Scientist: What surface of the target does the binder cover?

Colleague: A helical stretch near the N-terminus of a SnoaL-like domain-containing protein from Eurotiomycetes, where leucines and an isoleucine lie among charged side chains. Every structure and outcome here comes from prediction, with nothing measured in an assay.

Scientist: The target sequence is: MSSRDAVIEALERRLKILEDKDALWTLMNRYCYTCDNYMFQEFANFFTEDATLNFEEWGELKGREAILKATEVEGAFQGLQHSMTNIAFHVDGSDAASATGYLNFYATPDRSKPEIHYGFGGPYSFTYRRTQDGWKVTSQRLRKHWAQGEDTKGLFTAKK

The starting design, a 71-residue minibinder, is: SRIERVRAELEEGEAQAPARGVPPQTIREAAQIVRAWLRVLEENEDDEDDEERQYAYRLIRRALRILAGES

A model of the two together, with the target as the first chain:
Amino acid sequence: MSSRDAVIEALERRLKILEDKDALWTLMNRYCYTCDNYMFQEFANFFTEDATLNFEEWGELKGREAILKATEVEGAFQGLQHSMTNIAFHVDGSDAASATGYLNFYATPDRSKPEIHYGFGGPYSFTYRRTQDGWKVTSQRLRKHWAQGEDTKGLFTAKK
Amino acid sequence: SRIERVRAELEEGEAQAPARGVPPQTIREAAQIVRAWLRVLEENEDDEDDEERQYAYRLIRRALRILAGES
């Protein structure tokens, strides 16, 4: 039985970390895309069944079903846009990972009046777990550092 | 040779990866990994049926898949 030398093992570890970062990058892009396109069940499936989502006004949502139910109300808006910037992944080859970044979010109730919208953003953080179905979000925390416009539907400023 | 074919695949993958949406830092890291594996293969003149040699080619294929935008 042949054994691998230290160089081969180091390159394998680098490749695994790169593959994991790429998969998490794809996950976060799909996370934003699915929510913005009203694919709420697909969005919820990026979370583990026991995942948590913390948003200041909403408090802590526990479980995939609570996350889905809270997110589905965003379907009342004719325009949604989640953008994340300055994303930093922490990946070490294990089955756990994390990320930090910033959210910029806008919701437009009526696209014929695009100047009337609500926007907010701030620091975003995520934890992830590798599952048999790929990487999934285990927790998400968002703090609101800024907001603009009026939340005319009250969906983002009312306590949950 | 197989090494020469892998180098050609790497060069093409690097050139096309930006149009496939692969971030620049990902392109650089994937290419560095392939080049490091190729150096290992060049320094070891085992036959093509060697198990560690075949394993290295499998890892190279995984890195080239990243350059191809496959996920």
């Amino acid at each position: 039985m042949s054994s691998r030398d230290a160089v081969i093992e180091a390159l394998e570890r680098r490749l695994k970390i790169l593959e994991d970062k790429d998969a998490l990058w794809t996950l976060m892009n799909r996370y934003c895309y699915t929510c913005d396109n009203y694919m709420f069940q697909e969005f919820a499936n990026f979370f583990t069944e026991d995942a948590t989502l913390n948003f200041e006004e909403w408090g802590e949502l526990k479980g995939r079903e609570a996350i889905l139910k809270a997110t589905e109300v965003e379907g009342a808006f004719q325009g949604l846009q989640h953008s994340m910037t300055n994303i930093a992944f922490h990946v070490d080859g294990s089955d756990a990972a994390s990320a930090t970044g910033y959210l910029n979010f806008y919701a437009t109730p009526d696209r014929s009046k695009p100047e009337i919208h609500y926007g907010f953003g701030g620091p975003y953080s995520f934890t992830y777990r590798r599952t048999q179905d790929g990487w999934k979000v285990t927790s998400q925390r968002l703090r609101k550092h800024w907001a603009q416009g009026e939340d005319t539907k009250g969906l983002f400023t009312a306590k949950k | 040779s197989r090494i020469e074919r892998v180098r050609a695949e790497l060069e093409e993958g690097e050139a096309q990866a930006p149009a496939r949406g692969v971030p620049p830092q990902t392109i650089r890291e994937a290419a560095q990994i392939v080049r490091a594996w190729l150096r290992v293969l060049e320094e070891n003149e085992d036959d093509e049926d060697d198990e560690e040699r075949q394993y290295a080619y499998r890892l190279i294929r995984r890195a080239l898949r990243i350059l191809a935008g496959e996920s």

How do they meet?

Colleague: The binder's second helix lies along target I8, L11, R14, L15 and L18, and its third along target E12, L15, L18 and E19. Each variant is compared with the template, the best design so far.

Scientist: Take binder edits E29Q, R62K and I66H. E29 forms a salt bridge with target R14, R62 forms one with target E19, and I66 rests on target L18 and E19.

Colleague: The modelled interface deteriorates. K62 keeps its bridge and H66 reaches target D22, but neutral Q29 loses the pairing with R14. That, or polar histidine against L18, may be the cost.

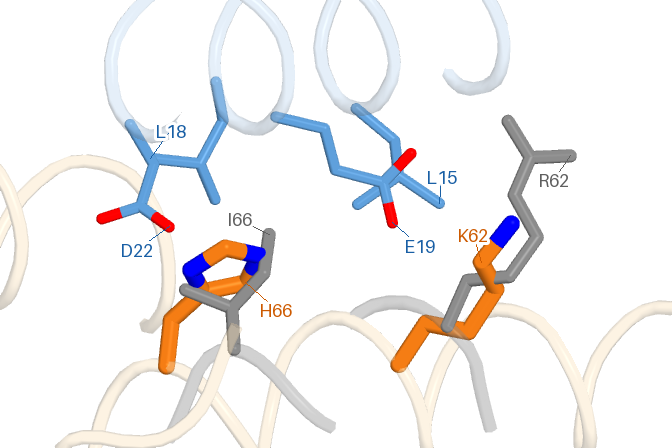
Binder edits I66H and R62K near target L15, L18, E19 and D22, with old side chains gray, new ones orange and target residues blue. Only one of the repeated predictions is pictured each time, with dashes for its possible hydrogen bonds; a bond that most other predictions lack is treated as absent in the text.

Scientist: What about E29G, Y55E and R62H? Besides those two bridging residues, this replaces Y55, which hydrogen-bonds to target E12.

Colleague: A large predicted loss, with no reliable placement of the binder. Plausibly, glycine weakens the helix, glutamate repels E12, and histidine pairs poorly with E19.

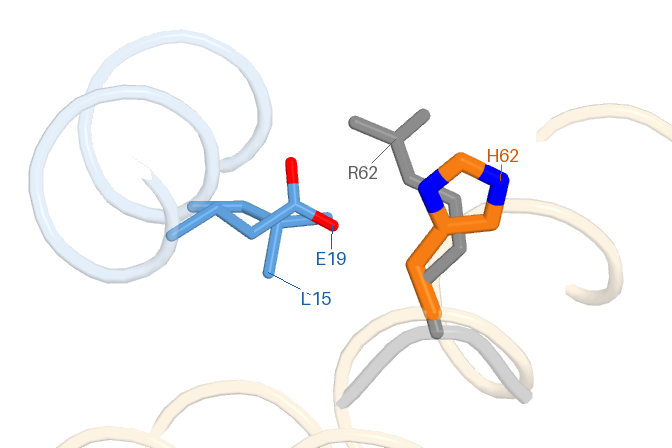
Binder edit R62H with target L15 and E19.

Scientist: And I33D with A36V? In the second helix, I33 lies against target R14 and L15, and A36 against target L11.

Colleague: The pair is expected to hurt. The binder's position is too uncertain to read contacts, though burying aspartate among leucines is probably costly, and valine may crowd L11.

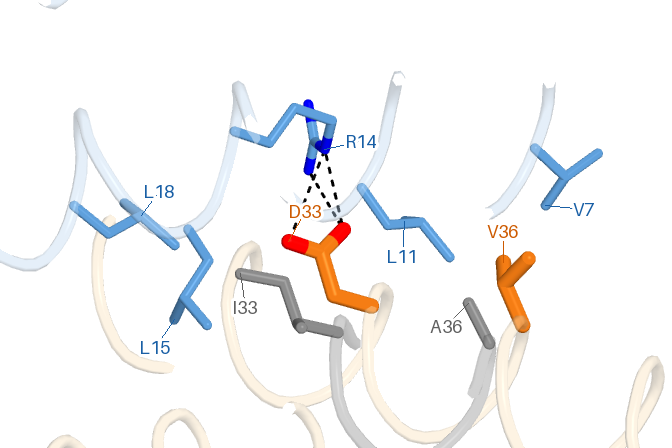
Binder edits I33D and A36V near target L11, R14 and L15.

Scientist: How about I33L with S71R? I33 has those same partners, and the terminal S71 only grazes target D22 and T26.

Colleague: The modelled interface improves, and this becomes the template. L33 adds target L11 to its partners, while R71 forms a salt bridge with target D22 and a hydrogen bond to target T26. Better nonpolar fit and the new charge pair could both contribute.

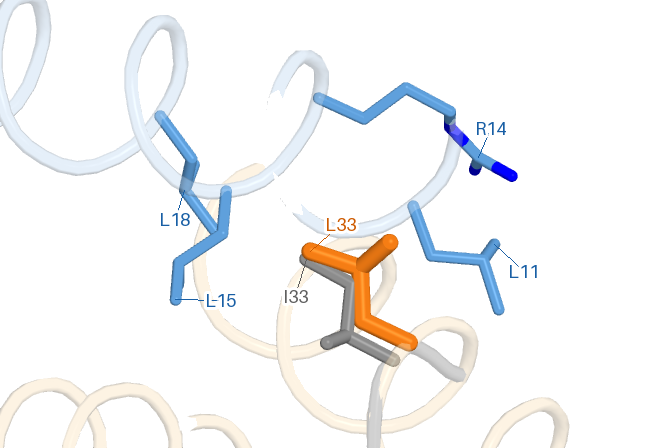
Binder edit I33L with target L11, R14, L15 and L18.

Scientist: Then D50E and R71Y? In this template, D50 pairs with target R4, and R71 holds target D22 and T26.

Colleague: They are expected to hurt considerably. E50 finds no lasting partner, and Y71 lies on target E19, D22 and A23 without a charge to offer. Losing salt bridges at both ends is a likely reason.

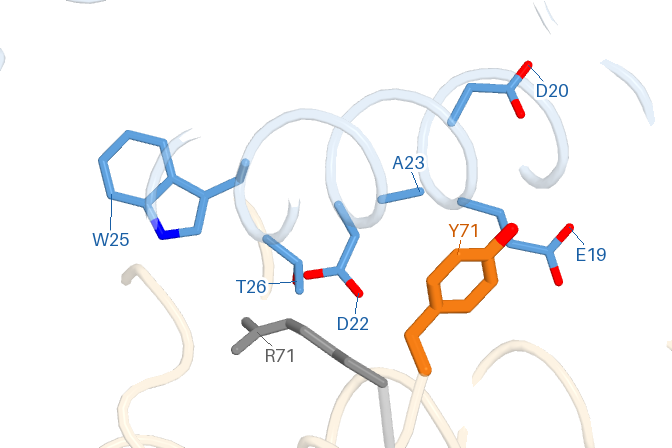
Binder edit R71Y near target E19, D22, A23 and T26.

Scientist: Consider E29T and L33I. E29 now simply rests on target L18, while L33 spans target L11, R14 and L15.

Colleague: The modelled interface deteriorates sharply. T29 stays on L18, but I33 exchanges L11 and L15 for L18, and binder V40 leaves target R4 and I8. Two beta-branched side chains may seat this helix poorly.

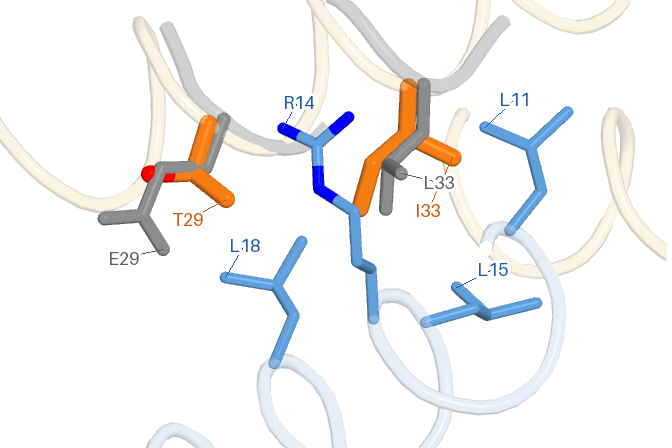
Binder edits L33I and E29T with target L11, R14, L15 and L18.

Scientist: What of L33F, E52Q and Y55H? L33 sits among the leucines, E52 bridges to target R4 near the like-charged D5, and Y55 contacts target I8 and E12.

Colleague: The predicted loss is large. Q52 has a hydrogen bond to R4 in place of the bridge, and H55 keeps E12 but loses I8. F33 still meets L11 and L15, yet binder A36 and W37 lose leucine contacts, so the ring may be too bulky.

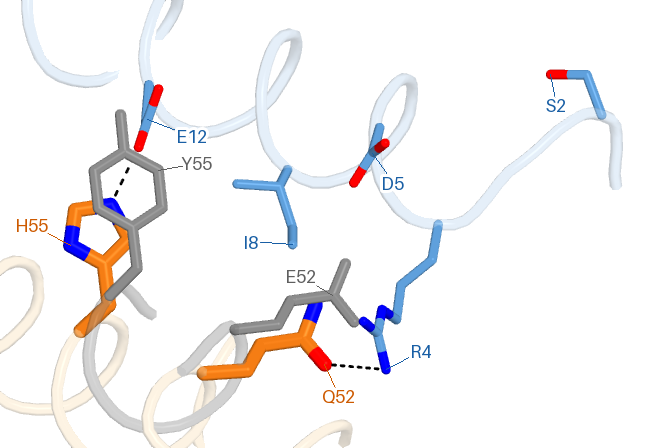
Binder edits E52Q and Y55H near target R4, D5, I8 and E12.

Scientist: Suppose T26N, A30I and R62K. Binder T26 rests on target L18, A30 brushes it, and R62 now bridges target E12 and E19 across L15.

Colleague: That is expected to hurt badly. N26 slips off the target, I30 adds little, and K62 retains only E19. Lysine seems unable to match arginine's broad charged head, though it may not be the only cause.

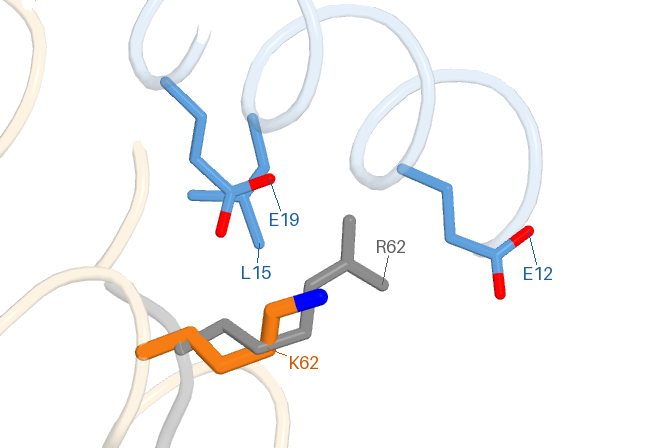
Binder edit R62K with target E12, L15 and E19.

Scientist: And E29W, D46I and E52D? E29 lies on target L18, while loop residue D46 and third-helix E52 both pair with target R4.

Colleague: Here the modelled interface deteriorates greatly. W29 gains no new partner, I46 forfeits its bridge, and D52 keeps R4 but remains near target D5. Binder V40 also loses R4 and I8, suggesting that this end loosens.

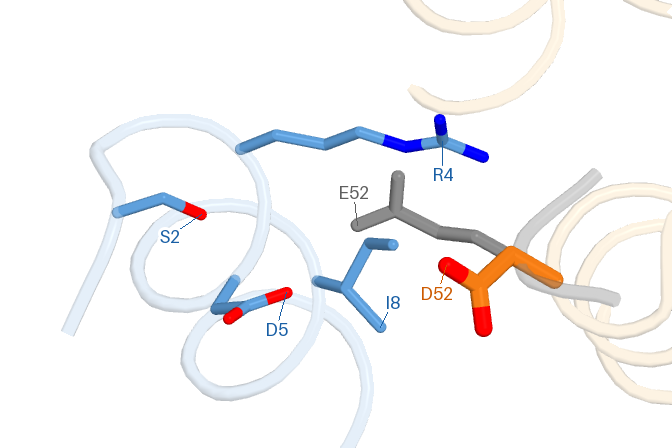
Binder edit E52D near target R4, D5 and I8.

Scientist: How do P23L and E29H fare? Loop residue P23 touches target W25, and E29 touches target L18.

Colleague: They bring a predicted loss. Both new side chains keep the same partners, so the contacts leave it unexplained.

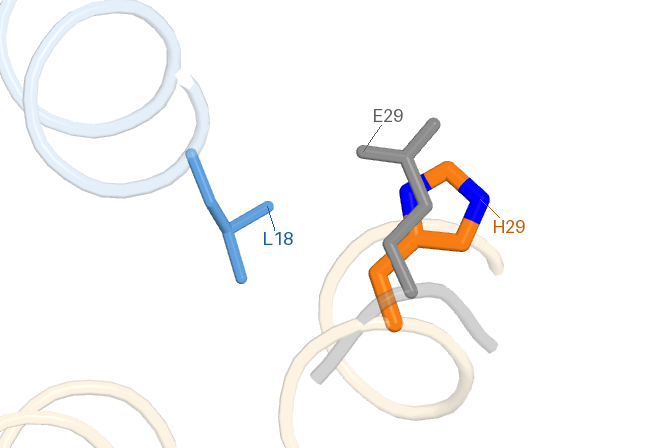
Binder edit E29H beside target L18.

Scientist: Take L33N, Y55R and R71A. L33 covers target L11, R14 and L15, Y55 meets target I8 and E12, and R71 holds target D22 and T26.

Colleague: A steep predicted loss follows. R55 gains a salt bridge with E12, but A71 gives up the one with D22, and N33 trades its packing for a hydrogen bond to the backbone of L11. The new polar contacts apparently cannot compensate.

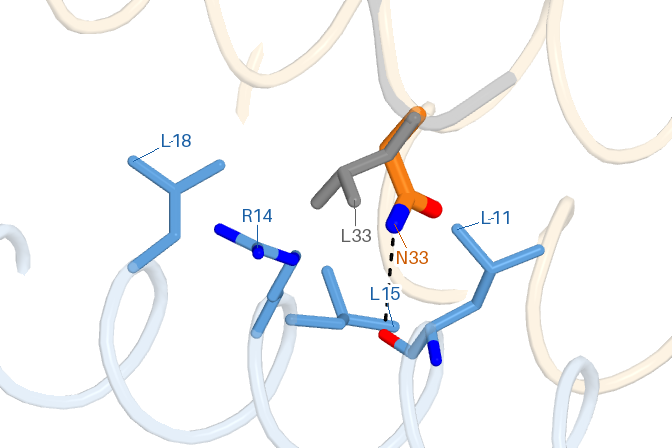
Binder edit L33N with target L11, R14, L15 and L18.

Scientist: What about P23A with L33Q, again at the positions facing target W25 and the central leucines?

Colleague: The modelled interface deteriorates. A23 keeps W25, while Q33 touches target L15 and hydrogen-bonds to the backbone of target L11. Binder V40 loses its contacts too. An amide probably suits this greasy patch less well than leucine.

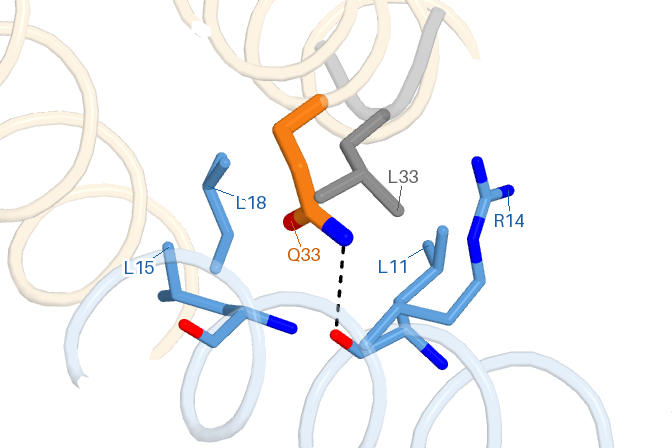
Binder edit L33Q with target L11, R14, L15 and L18.

Scientist: And E29L with A56N? E29 rests on target L18, and A56, in the third helix, skims target I8.

Colleague: Together they are expected to hurt a great deal. Their own contacts hardly change, but binder D50, Y55 and R62 lose links to target R4, I8 and E12, respectively. Asparagine, a poor helix former, may disturb the third helix.

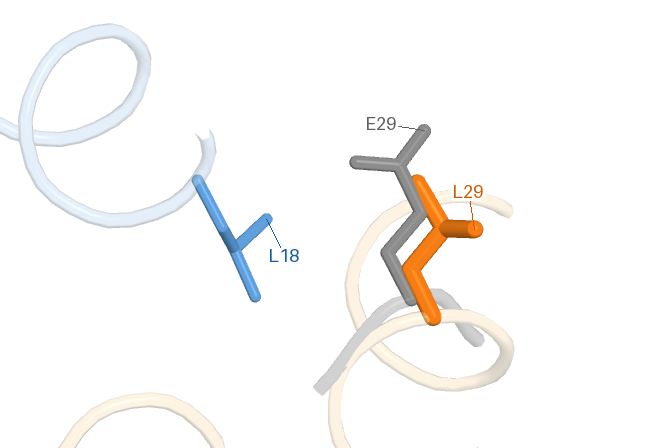
Binder edit E29L beside target L18.

Scientist: Consider T26V and W37Y. Binder T26 contacts target L18, and W37 lies over target L11 and L15.

Colleague: The result is a predicted loss. V26 scarcely reaches L18. Y37 keeps L11 and hydrogen-bonds to the target backbone, but loses L15, and binder E52 loses its bridge to target R4. Tyrosine's hydroxyl may shift the fit unfavorably.

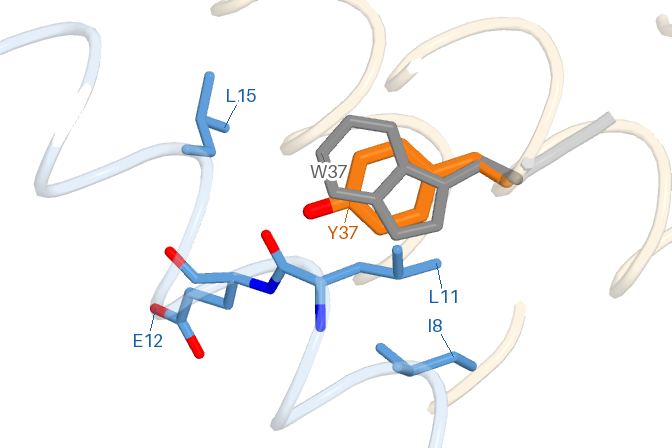
Binder edit W37Y with target I8, L11, E12 and L15.

Scientist: What of E29Q, A30V and L59I? E29 touches target L18, A30 brushes it, and L59 lies against target E12 and L15.

Colleague: The modelled interface deteriorates markedly. Q29 and V30 gain nothing, I59 loses E12, and binder T26, W37 and V40 each lose a partner. Branching near the backbone may alter how the helices sit.

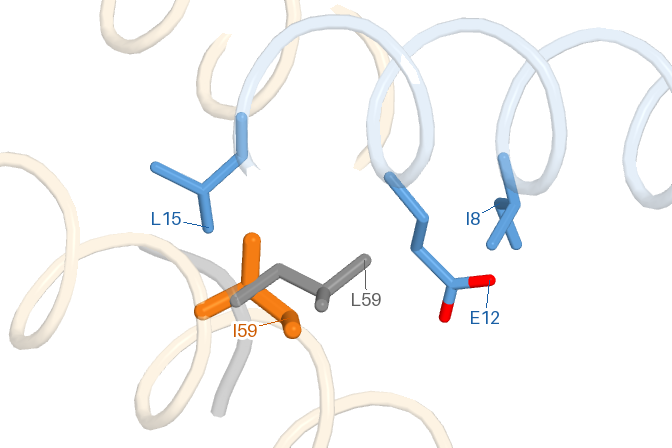
Binder edit L59I with target I8, E12 and L15.

Scientist: And W37L, E52V and I66V? W37 covers target L11 and L15, E52 bridges to target R4 beside D5, and I66 meets target L18 and E19.

Colleague: A large predicted gain, making this the template. L37 keeps L11, V52 lies against R4 with no charge to repel D5, V66 meets L18 and target D22, and binder R62 now also packs against E19. Smaller nonpolar side chains may let the helices settle better. Removing the charge may contribute, but the variant with E52Q removes it too and fares poorly, and none of these edits is isolated.

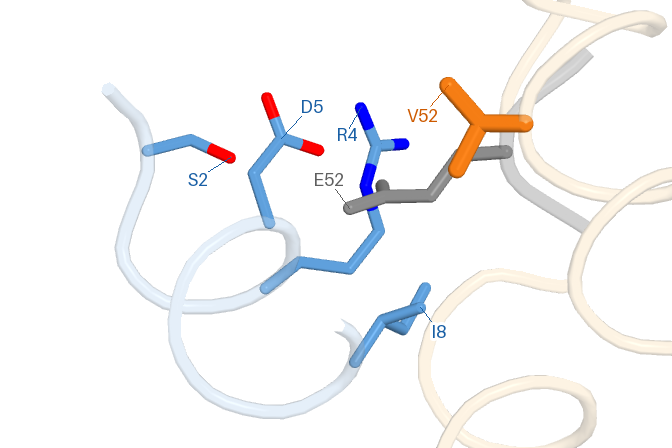
Binder edit E52V near target R4, D5 and I8.

Scientist: Which design comes out best overall?

Colleague: That one, carrying I33L, W37L, E52V, I66V and S71R. Its modelled interface is confident and greatly improved over the start: SRIERVRAELEEGEAQAPARGVPPQTIREAAQLVRALLRVLEENEDDEDDEVRQYAYRLIRRALRVLAGER

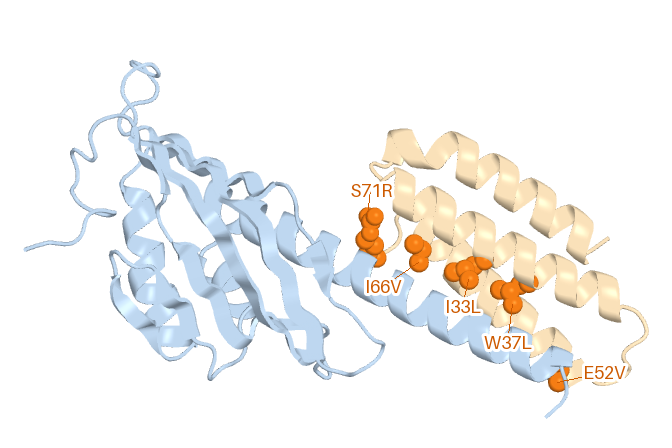
The whole final complex, with the target pale blue, the binder pale orange and side chains that differ from the start as orange spheres.

Scientist: So what does this target want from a binder?

Colleague: The predictions favor modest nonpolar side chains along its hydrophobic stripe. Binder L33, A36 and L37 cover target L11, L33 and L59 share L15, and V40 and Y55 meet I8. Binder T26, E29 and V66 surround target L18, while P23 touches target W25.

Around that stripe, they favor complementary charges: binder R62 between target E12 and E19, binder R71 at target D22, and an acidic loop residue, D47, at target R4, which binder V52 also touches.

They lean against polar or bulky residues at binder position 33, shorter side chains at 62, and uncharged ones at 71. Every variant replacing binder E29 is also a predicted loss, for reasons the contacts don't fully reveal. Since edits always come in groups, these preferences remain inferences.